The target is the C-terminal helicase domain of TGBp1, the movement and silencing protein of Potato virus X.

Target sequence: ETSFRVPRKVADLIAGCGFDFETNSQEEGHLEITGIFKGPLLGKVIAIDEESETTLSRHGVEFVKPCQVTGLELKVVTIVSAAPIEEIGQSTAFYNAITRSKGLTYVRAGT

Starting antibody Fv, numbered sequentially along each chain: VH: QVQLQESGPGLVKPSETLSLTCTVSGFSVSNHSLHWVRQAPGKGLEWLGVIYRSGKINYNTPFTSRLTISVDTSKNQFSLKLSSVTAADTAVYYCARSRVIAFDHWGQGTLVTVSS VL: EIVLTQSPDFQSVTPKEKVTITCRASQSALYLNHWYQQKPDQSPKLLIKHDSQRASGIPSRFSGSGSGTDFTLTINSLEAEDAATYYCQQFNYYQWTFGQGTKLEIK

All structures and binding effects here are computed rather than measured, so they may be mistaken.

The first design puts asparagine in place of light Tyr93, in CDR-L3, and is predicted to be harmful relative to the start. The tyrosine rests against target Arg8 and hydrogen bonds to it. The variant cannot be placed reliably on the target, so what asparagine does instead is unknown.

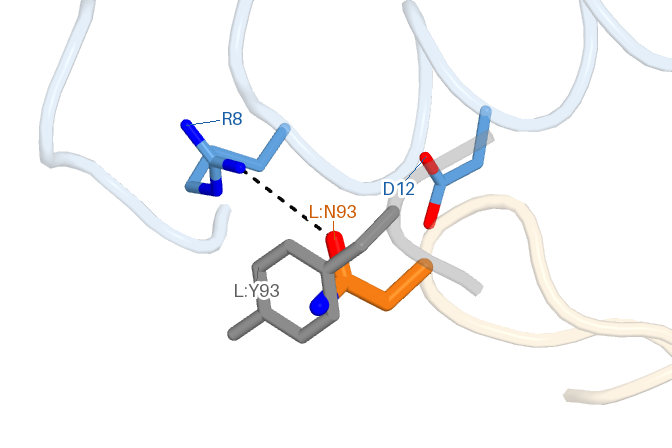
Asparagine (orange) in place of light Tyr93 (gray), with target Arg8 and Asp12 (blue). Dashes in these pictures mark polar contacts in a single prediction; the text counts only contacts that most of the models share.

With arginine in place of both heavy Lys56 and light Tyr93, the predicted effect is neutral. Heavy Arg56 keeps a salt bridge to target Asp20 but loses the one to Glu22. Light Arg93 gives up the hydrogen bond to target Arg8 and sets a positive charge beside it. The starting antibody remains the current lead.

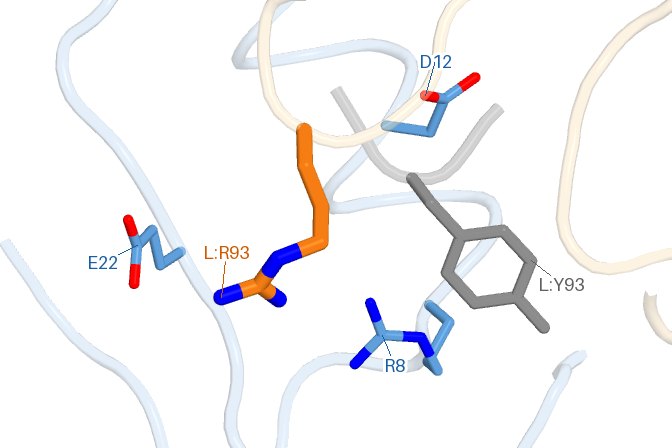
Arginine in place of light Tyr93, with target Arg8, Asp12 and Glu22.

Glycine in place of heavy Val100, together with tyrosine in place of light Phe91, sends computed binding sharply down. The CDR-H3 valine nestles against target Cys17, Ile85 and Glu86, while the phenylalanine covers Asp12, Ala15 and Gly16. Glycine has no side chain to fill the valine's space, but there is no trustworthy model of this complex, and neither substitution can be singled out.

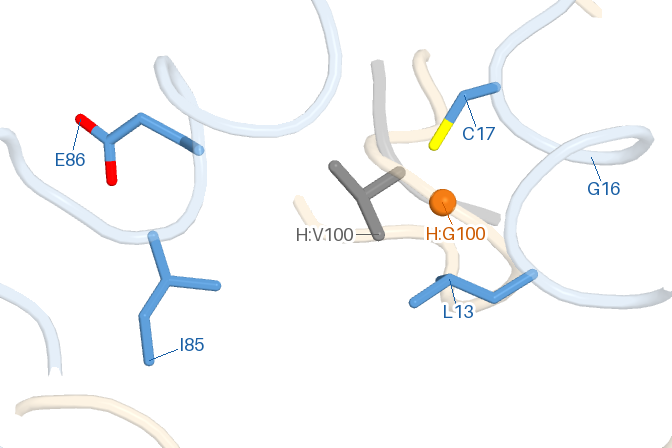
Glycine in place of heavy Val100, with target Cys17, Ile85 and Glu86.

Serine in place of light Leu30 and histidine in place of light Phe91 are predicted to be harmless, with no gain over the current lead. Serine drops the leucine's contact with target Asp12. Histidine still touches that aspartate but leaves Ala15 and Gly16. A new hydrogen bond from light Tyr31 to the backbone of target Lys9 may help compensate.

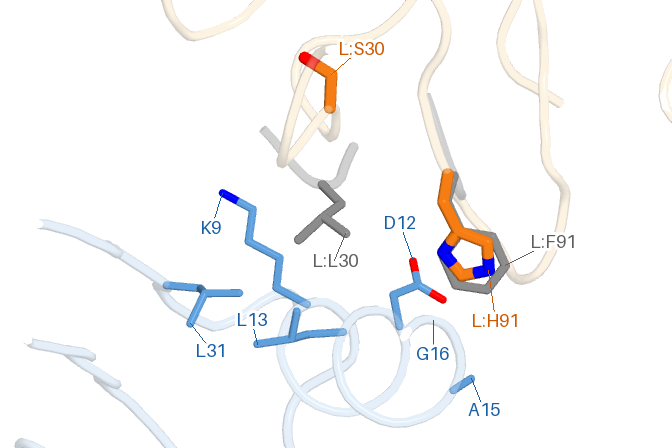
Histidine at light 91 and serine at light 30, with target Lys9, Asp12, Ala15 and Gly16.

The next design has arginine in place of heavy Lys56, phenylalanine in place of light Leu32 and arginine in place of light Tyr94. Computed binding holds about level, so the current lead stays. The phenylalanine reaches beyond target Ile33 to Leu13 and Leu31, and light Arg94 hydrogen bonds to the backbone of target Phe21. Heavy 56 loses both salt bridges, however, perhaps cancelling any gain.

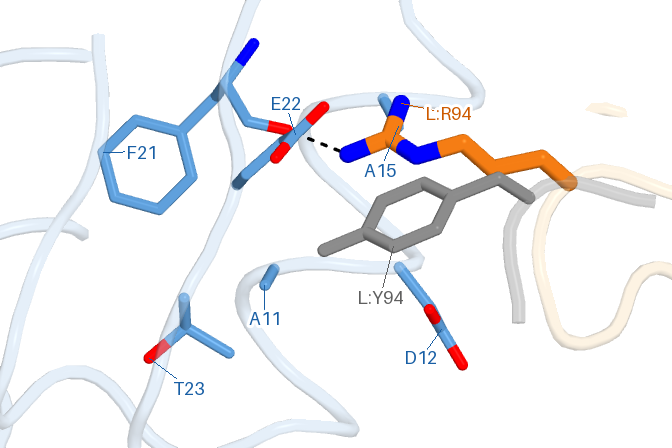
Arginine in place of light Tyr94, with target Ala15, Phe21, Glu22 and Thr23.

Asparagine in place of heavy Ser33, paired with arginine in place of light Tyr94, is predicted to be beneficial. The CDR-H1 serine only grazes target Gly18, whereas the longer asparagine hydrogen bonds to the backbone of Gly16, which heavy Ile101 lets go. Light 94 moves its hydrogen bond from the backbone of target Thr23 to that of Phe21. Neither substitution is tested alone, and both carry forward into the current lead.

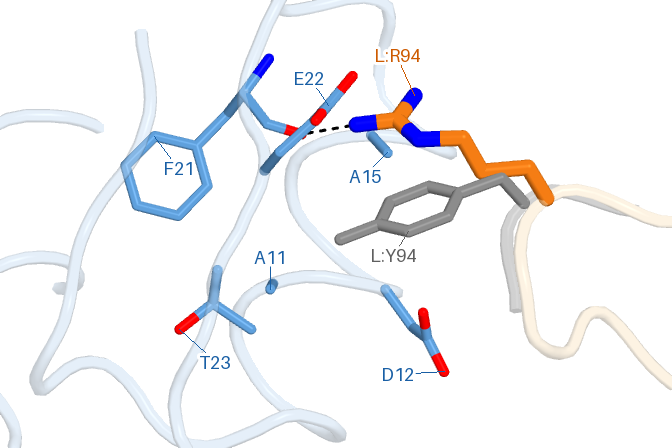
Arginine in place of light Tyr94, with target Asp12, Ala15, Phe21 and Thr23.

On that background come arginine in place of heavy Lys56, glutamate in place of light Leu30 and arginine in place of light Tyr93. The predicted effect is strongly positive, and this design becomes the current lead. Heavy Arg56 forms salt bridges with target Asp20 and Glu22, where the lysine now reaches only Asp20. Light Glu30, replacing a loosely engaged leucine, pairs with target Arg8, and light Arg93 pairs with target Glu28.

Both new light chain residues also sit near target charges of their own sign. Since the two arginines were neutral on the starting antibody, the glutamate may complete a network of alternating charges, although the background has changed too.

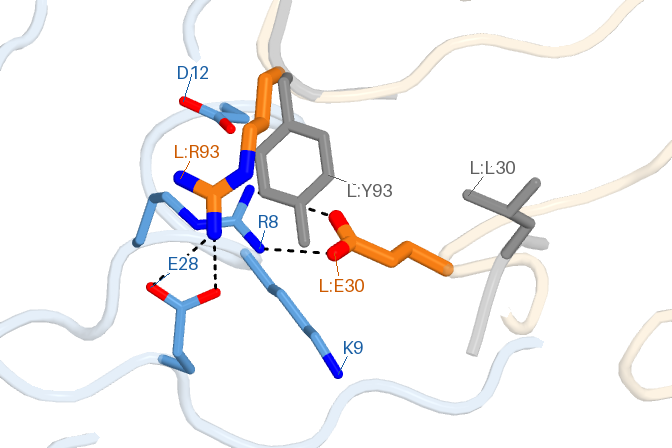
Glutamate at light 30 and arginine at light 93, with target Arg8, Lys9, Asp12 and Glu28, and the old binder overlaid on the new pose.

Phenylalanine in place of light Leu32, on its own, is predicted to be neutral and is not kept. Either side chain lies against target Ile33, and here the ring finds no extra partners. Leucine appears sufficient for this hydrophobic spot.

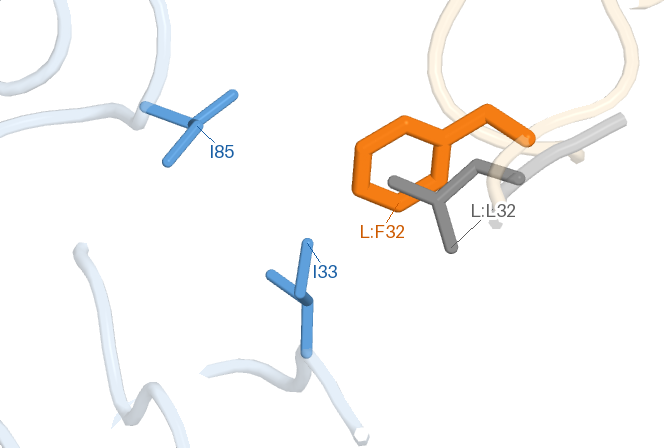
Phenylalanine in place of light Leu32, with target Ile33 and Ile85.

Threonine in place of both heavy Tyr52 and heavy Arg53, plus valine in place of light Arg94, is expected to reduce affinity greatly. The short CDR-H2 threonines surrender most of the packing around target Ala15, Gly16, Gly18 and Gln90. Valine still touches target Asp12 and Ala15, but cannot reproduce the arginine's salt bridges to Asp12 and Glu22 or its bond to Phe21. Heavy Arg56 loses its salt bridges as well.

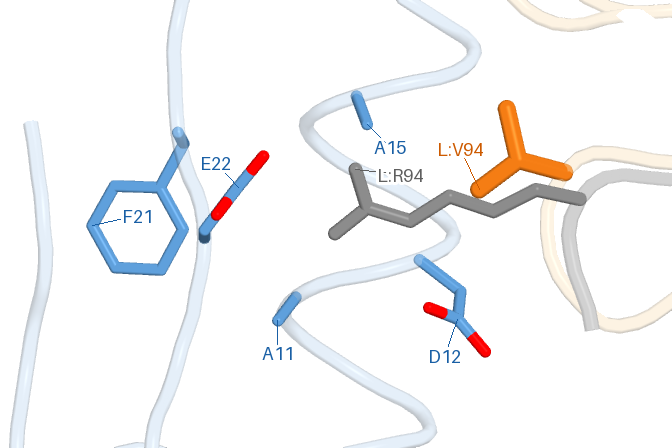
Valine in place of light Arg94, with target Asp12, Ala15, Phe21 and Glu22.

With lysine in place of heavy Arg53, phenylalanine in place of light Glu30 and methionine in place of light Phe91, computed binding goes down. Lysine hydrogen bonds to target Gln90 but misses the Cys17 backbone. Light Phe30 touches target His30 at the expense of the Arg8 salt bridge, while methionine preserves the contact with Asp12. The lost polar links are plausible causes.

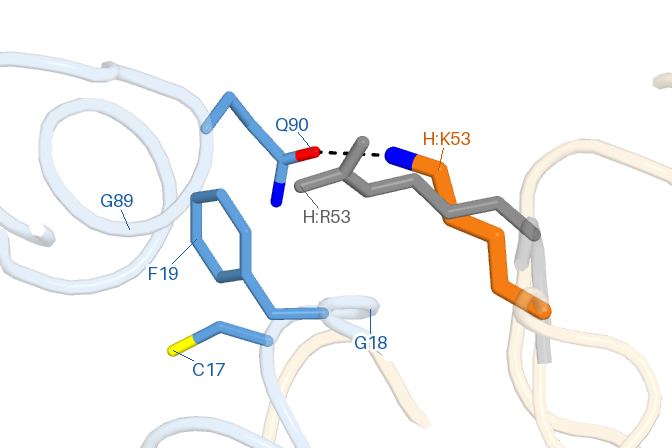
Lysine in place of heavy Arg53, with target Cys17, Gly18 and Gln90.

Phenylalanine in place of heavy Val100 and serine in place of light Glu30 have a negative predicted effect. The ring spreads from target Cys17 across a broad patch including Leu13, Ile33, Ile85 and Phe94, while serine forfeits the salt bridge to target Arg8. The added packing may not repay the missing charge, or the ring itself may fit awkwardly.

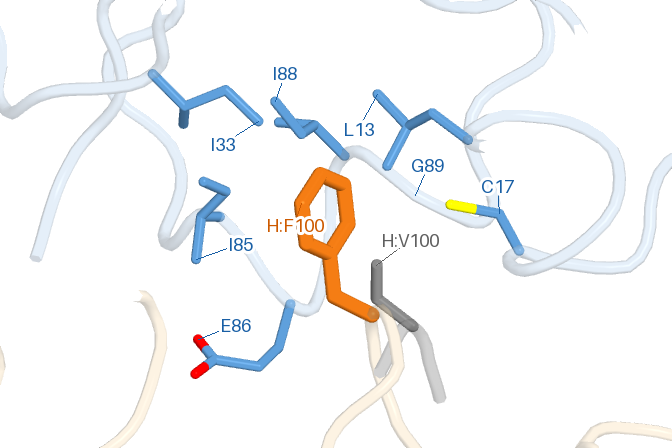
Phenylalanine in place of heavy Val100, with target Leu13, Cys17, Ile33 and Ile85.

A design with glutamine in place of heavy Asn31 and glutamate in place of light Arg93 is predicted to be deleterious. The backbone of heavy 31 no longer hydrogen bonds to target Gln90. Reversing the charge at light 93 removes the salt bridge to target Glu28 and leaves the glutamate just brushing Asp12, an unpromising partner for another acid.

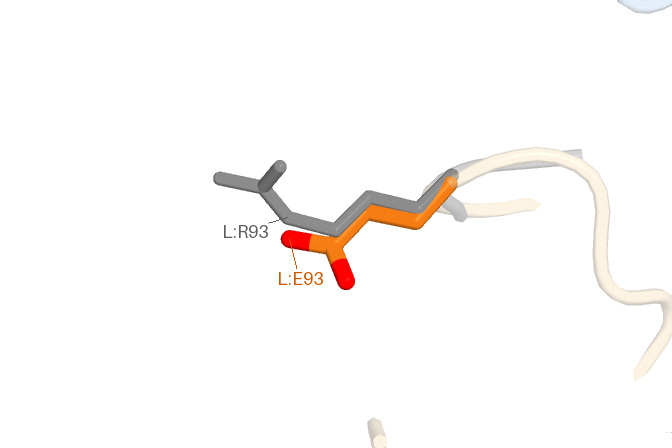
Glutamate in place of light Arg93, with the old binder overlaid on the new pose and no target residue near enough to show.

Next come alanine in place of heavy Ser54, lysine in place of heavy Arg99 and aspartate in place of light Arg93. Computed binding goes down steeply. Alanine keeps the backbone hydrogen bond to target Gly18, and lysine trades contact with target Glu86 for a salt bridge to Glu87. Light Asp93 pairs with target Arg8 instead of Glu28 and lies close to the like-charged Asp12. Meanwhile, light Glu30 and Lys49 lose their salt bridges, suggesting that the new pairings displace more useful ones.

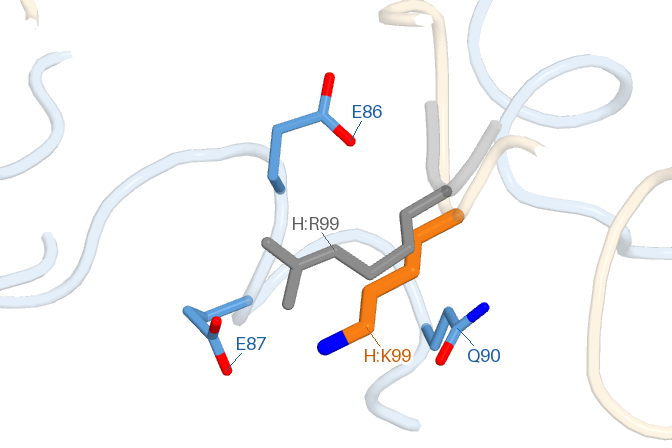
Lysine in place of heavy Arg99, with target Glu86, Glu87 and Gln90.

Asparagine in place of heavy Arg99 with methionine in place of light Glu30 is predicted to be very harmful. Asparagine still leans on target Glu86. Methionine lies along target Arg8, Lys9 and Glu28 but has no charge for a salt bridge. Heavy Tyr52 also comes away from target Ala15, Gly16 and Gly18, so the cost may be spread across the interface.

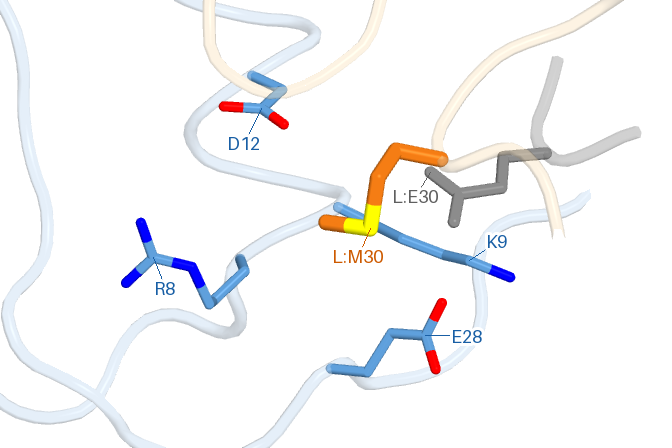
Methionine in place of light Glu30, with target Arg8, Lys9, Asp12 and Glu28.

Tyrosine in place of light Phe91, this time alone, is expected to enhance affinity and joins the current lead. Phenylalanine touches only target Asp12 in this background. Tyrosine contacts both Asp12 and Gly16 and hydrogen bonds to their backbones, so its hydroxyl probably anchors the ring to this helix. That casts suspicion on the glycine it accompanied earlier, though the backgrounds differ.

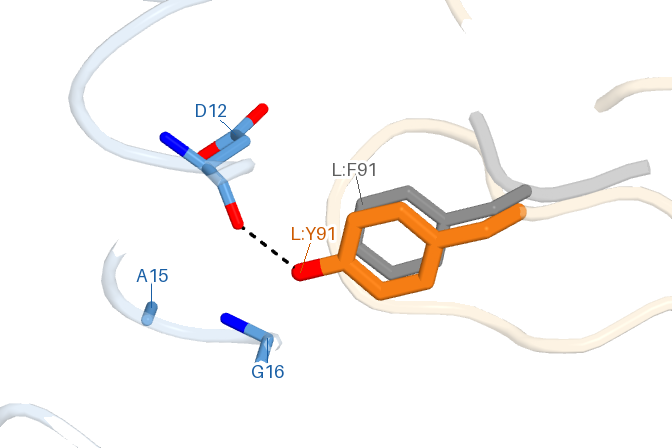
Tyrosine in place of light Phe91, with target Asp12, Ala15 and Gly16.

For tyrosine in place of heavy Arg53 and methionine in place of light His50, the predicted effect is strongly negative. Tyrosine stays against target Gly18 and Gln90 but lacks the arginine's hydrogen bonds to the Cys17 and Gln90 backbones. In CDR-L2, methionine meets target Ile33 and Ile85 but loses the histidine's hydrogen bond to Glu86. Packing seems a poor exchange for these polar links.

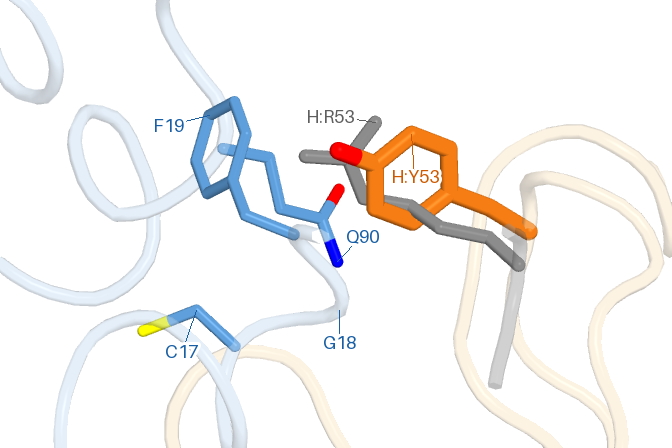
Tyrosine in place of heavy Arg53, with target Cys17, Gly18, Phe19 and Gln90.

Glycine in place of heavy Val100 and serine in place of light Glu30 are expected to reduce affinity substantially. The valine's fit against target Cys17, Ile85 and Glu86 all but vanishes, and serine holds neither target Arg8 nor Lys9. A hydrophobic contact and a salt bridge disappear together, so their shares of the loss are unknown.

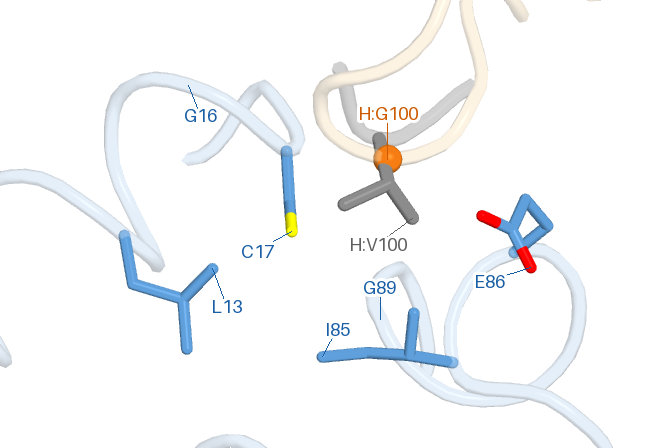
Glycine in place of heavy Val100, with target Gly16, Cys17, Ile85 and Glu86.

Asparagine in place of light Arg93 is predicted to be highly deleterious. The arginine lies along target Arg8 and forms a salt bridge with Glu28, while the short, uncharged asparagine merely skims Asp12. As a lone substitution, it ties the loss to this position, where reach and positive charge both seem to matter.

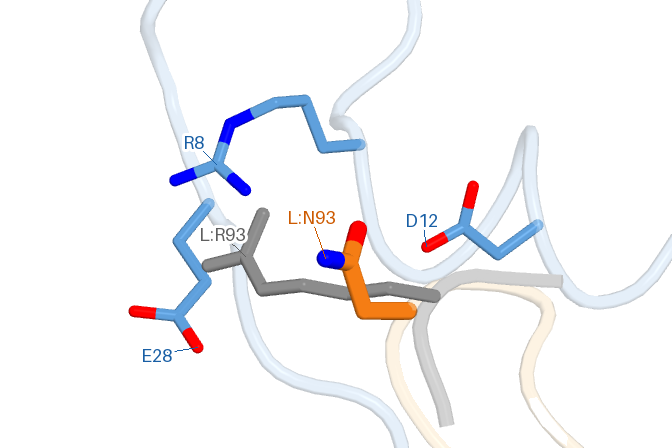
Asparagine in place of light Arg93, with target Arg8, Asp12 and Glu28.

The best design overall carries heavy Asn33 and Arg56 with light Glu30, Tyr91, Arg93 and Arg94. Its predicted binding is far better than the start's, and its interface is modelled with confidence.

Final sequence: VH: QVQLQESGPGLVKPSETLSLTCTVSGFSVSNHNLHWVRQAPGKGLEWLGVIYRSGRINYNTPFTSRLTISVDTSKNQFSLKLSSVTAADTAVYYCARSRVIAFDHWGQGTLVTVSS VL: EIVLTQSPDFQSVTPKEKVTITCRASQSAEYLNHWYQQKPDQSPKLLIKHDSQRASGIPSRFSGSGSGTDFTLTINSLEAEDAATYYCQQYNRRQWTFGQGTKLEIK

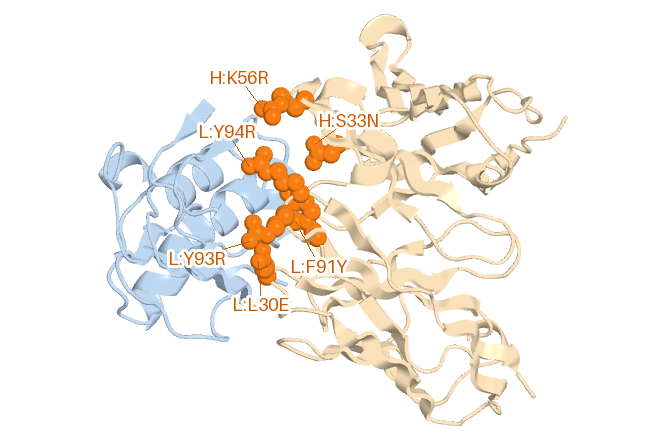
The final complex, with the target pale blue, the binder pale orange and side chains that differ from the start as orange spheres.

Against this target, the predictions favor long, charged side chains matched to the surface. Light Glu30 and Arg93 pair with target Arg8 and Glu28, while heavy Arg56 and light Arg94 serve the acidic patch of target Asp12, Asp20 and Glu22. They also favor hydrogen bond donors that reach the target's exposed backbone: heavy Asn33 to Gly16, heavy Arg53 to Cys17 and Gln90, and light Tyr91 to Asp12 and Gly16.

Around these, the favored design sets aromatic heavy Tyr52 over the target's small Ala15, Gly16 and Gly18, uses modest hydrophobic residues at heavy 100 and light 32, and meets target Glu86 with light Lys49 and His50. The evidence is cleanest for light Tyr91 and Arg93, as most other positions change only in combination. The predictions argue against short or acidic residues at light 93, glycine at heavy 100, removing the charge at light 30 once it is paired, and trading salt bridges or hydrogen bonds for extra hydrophobic contact.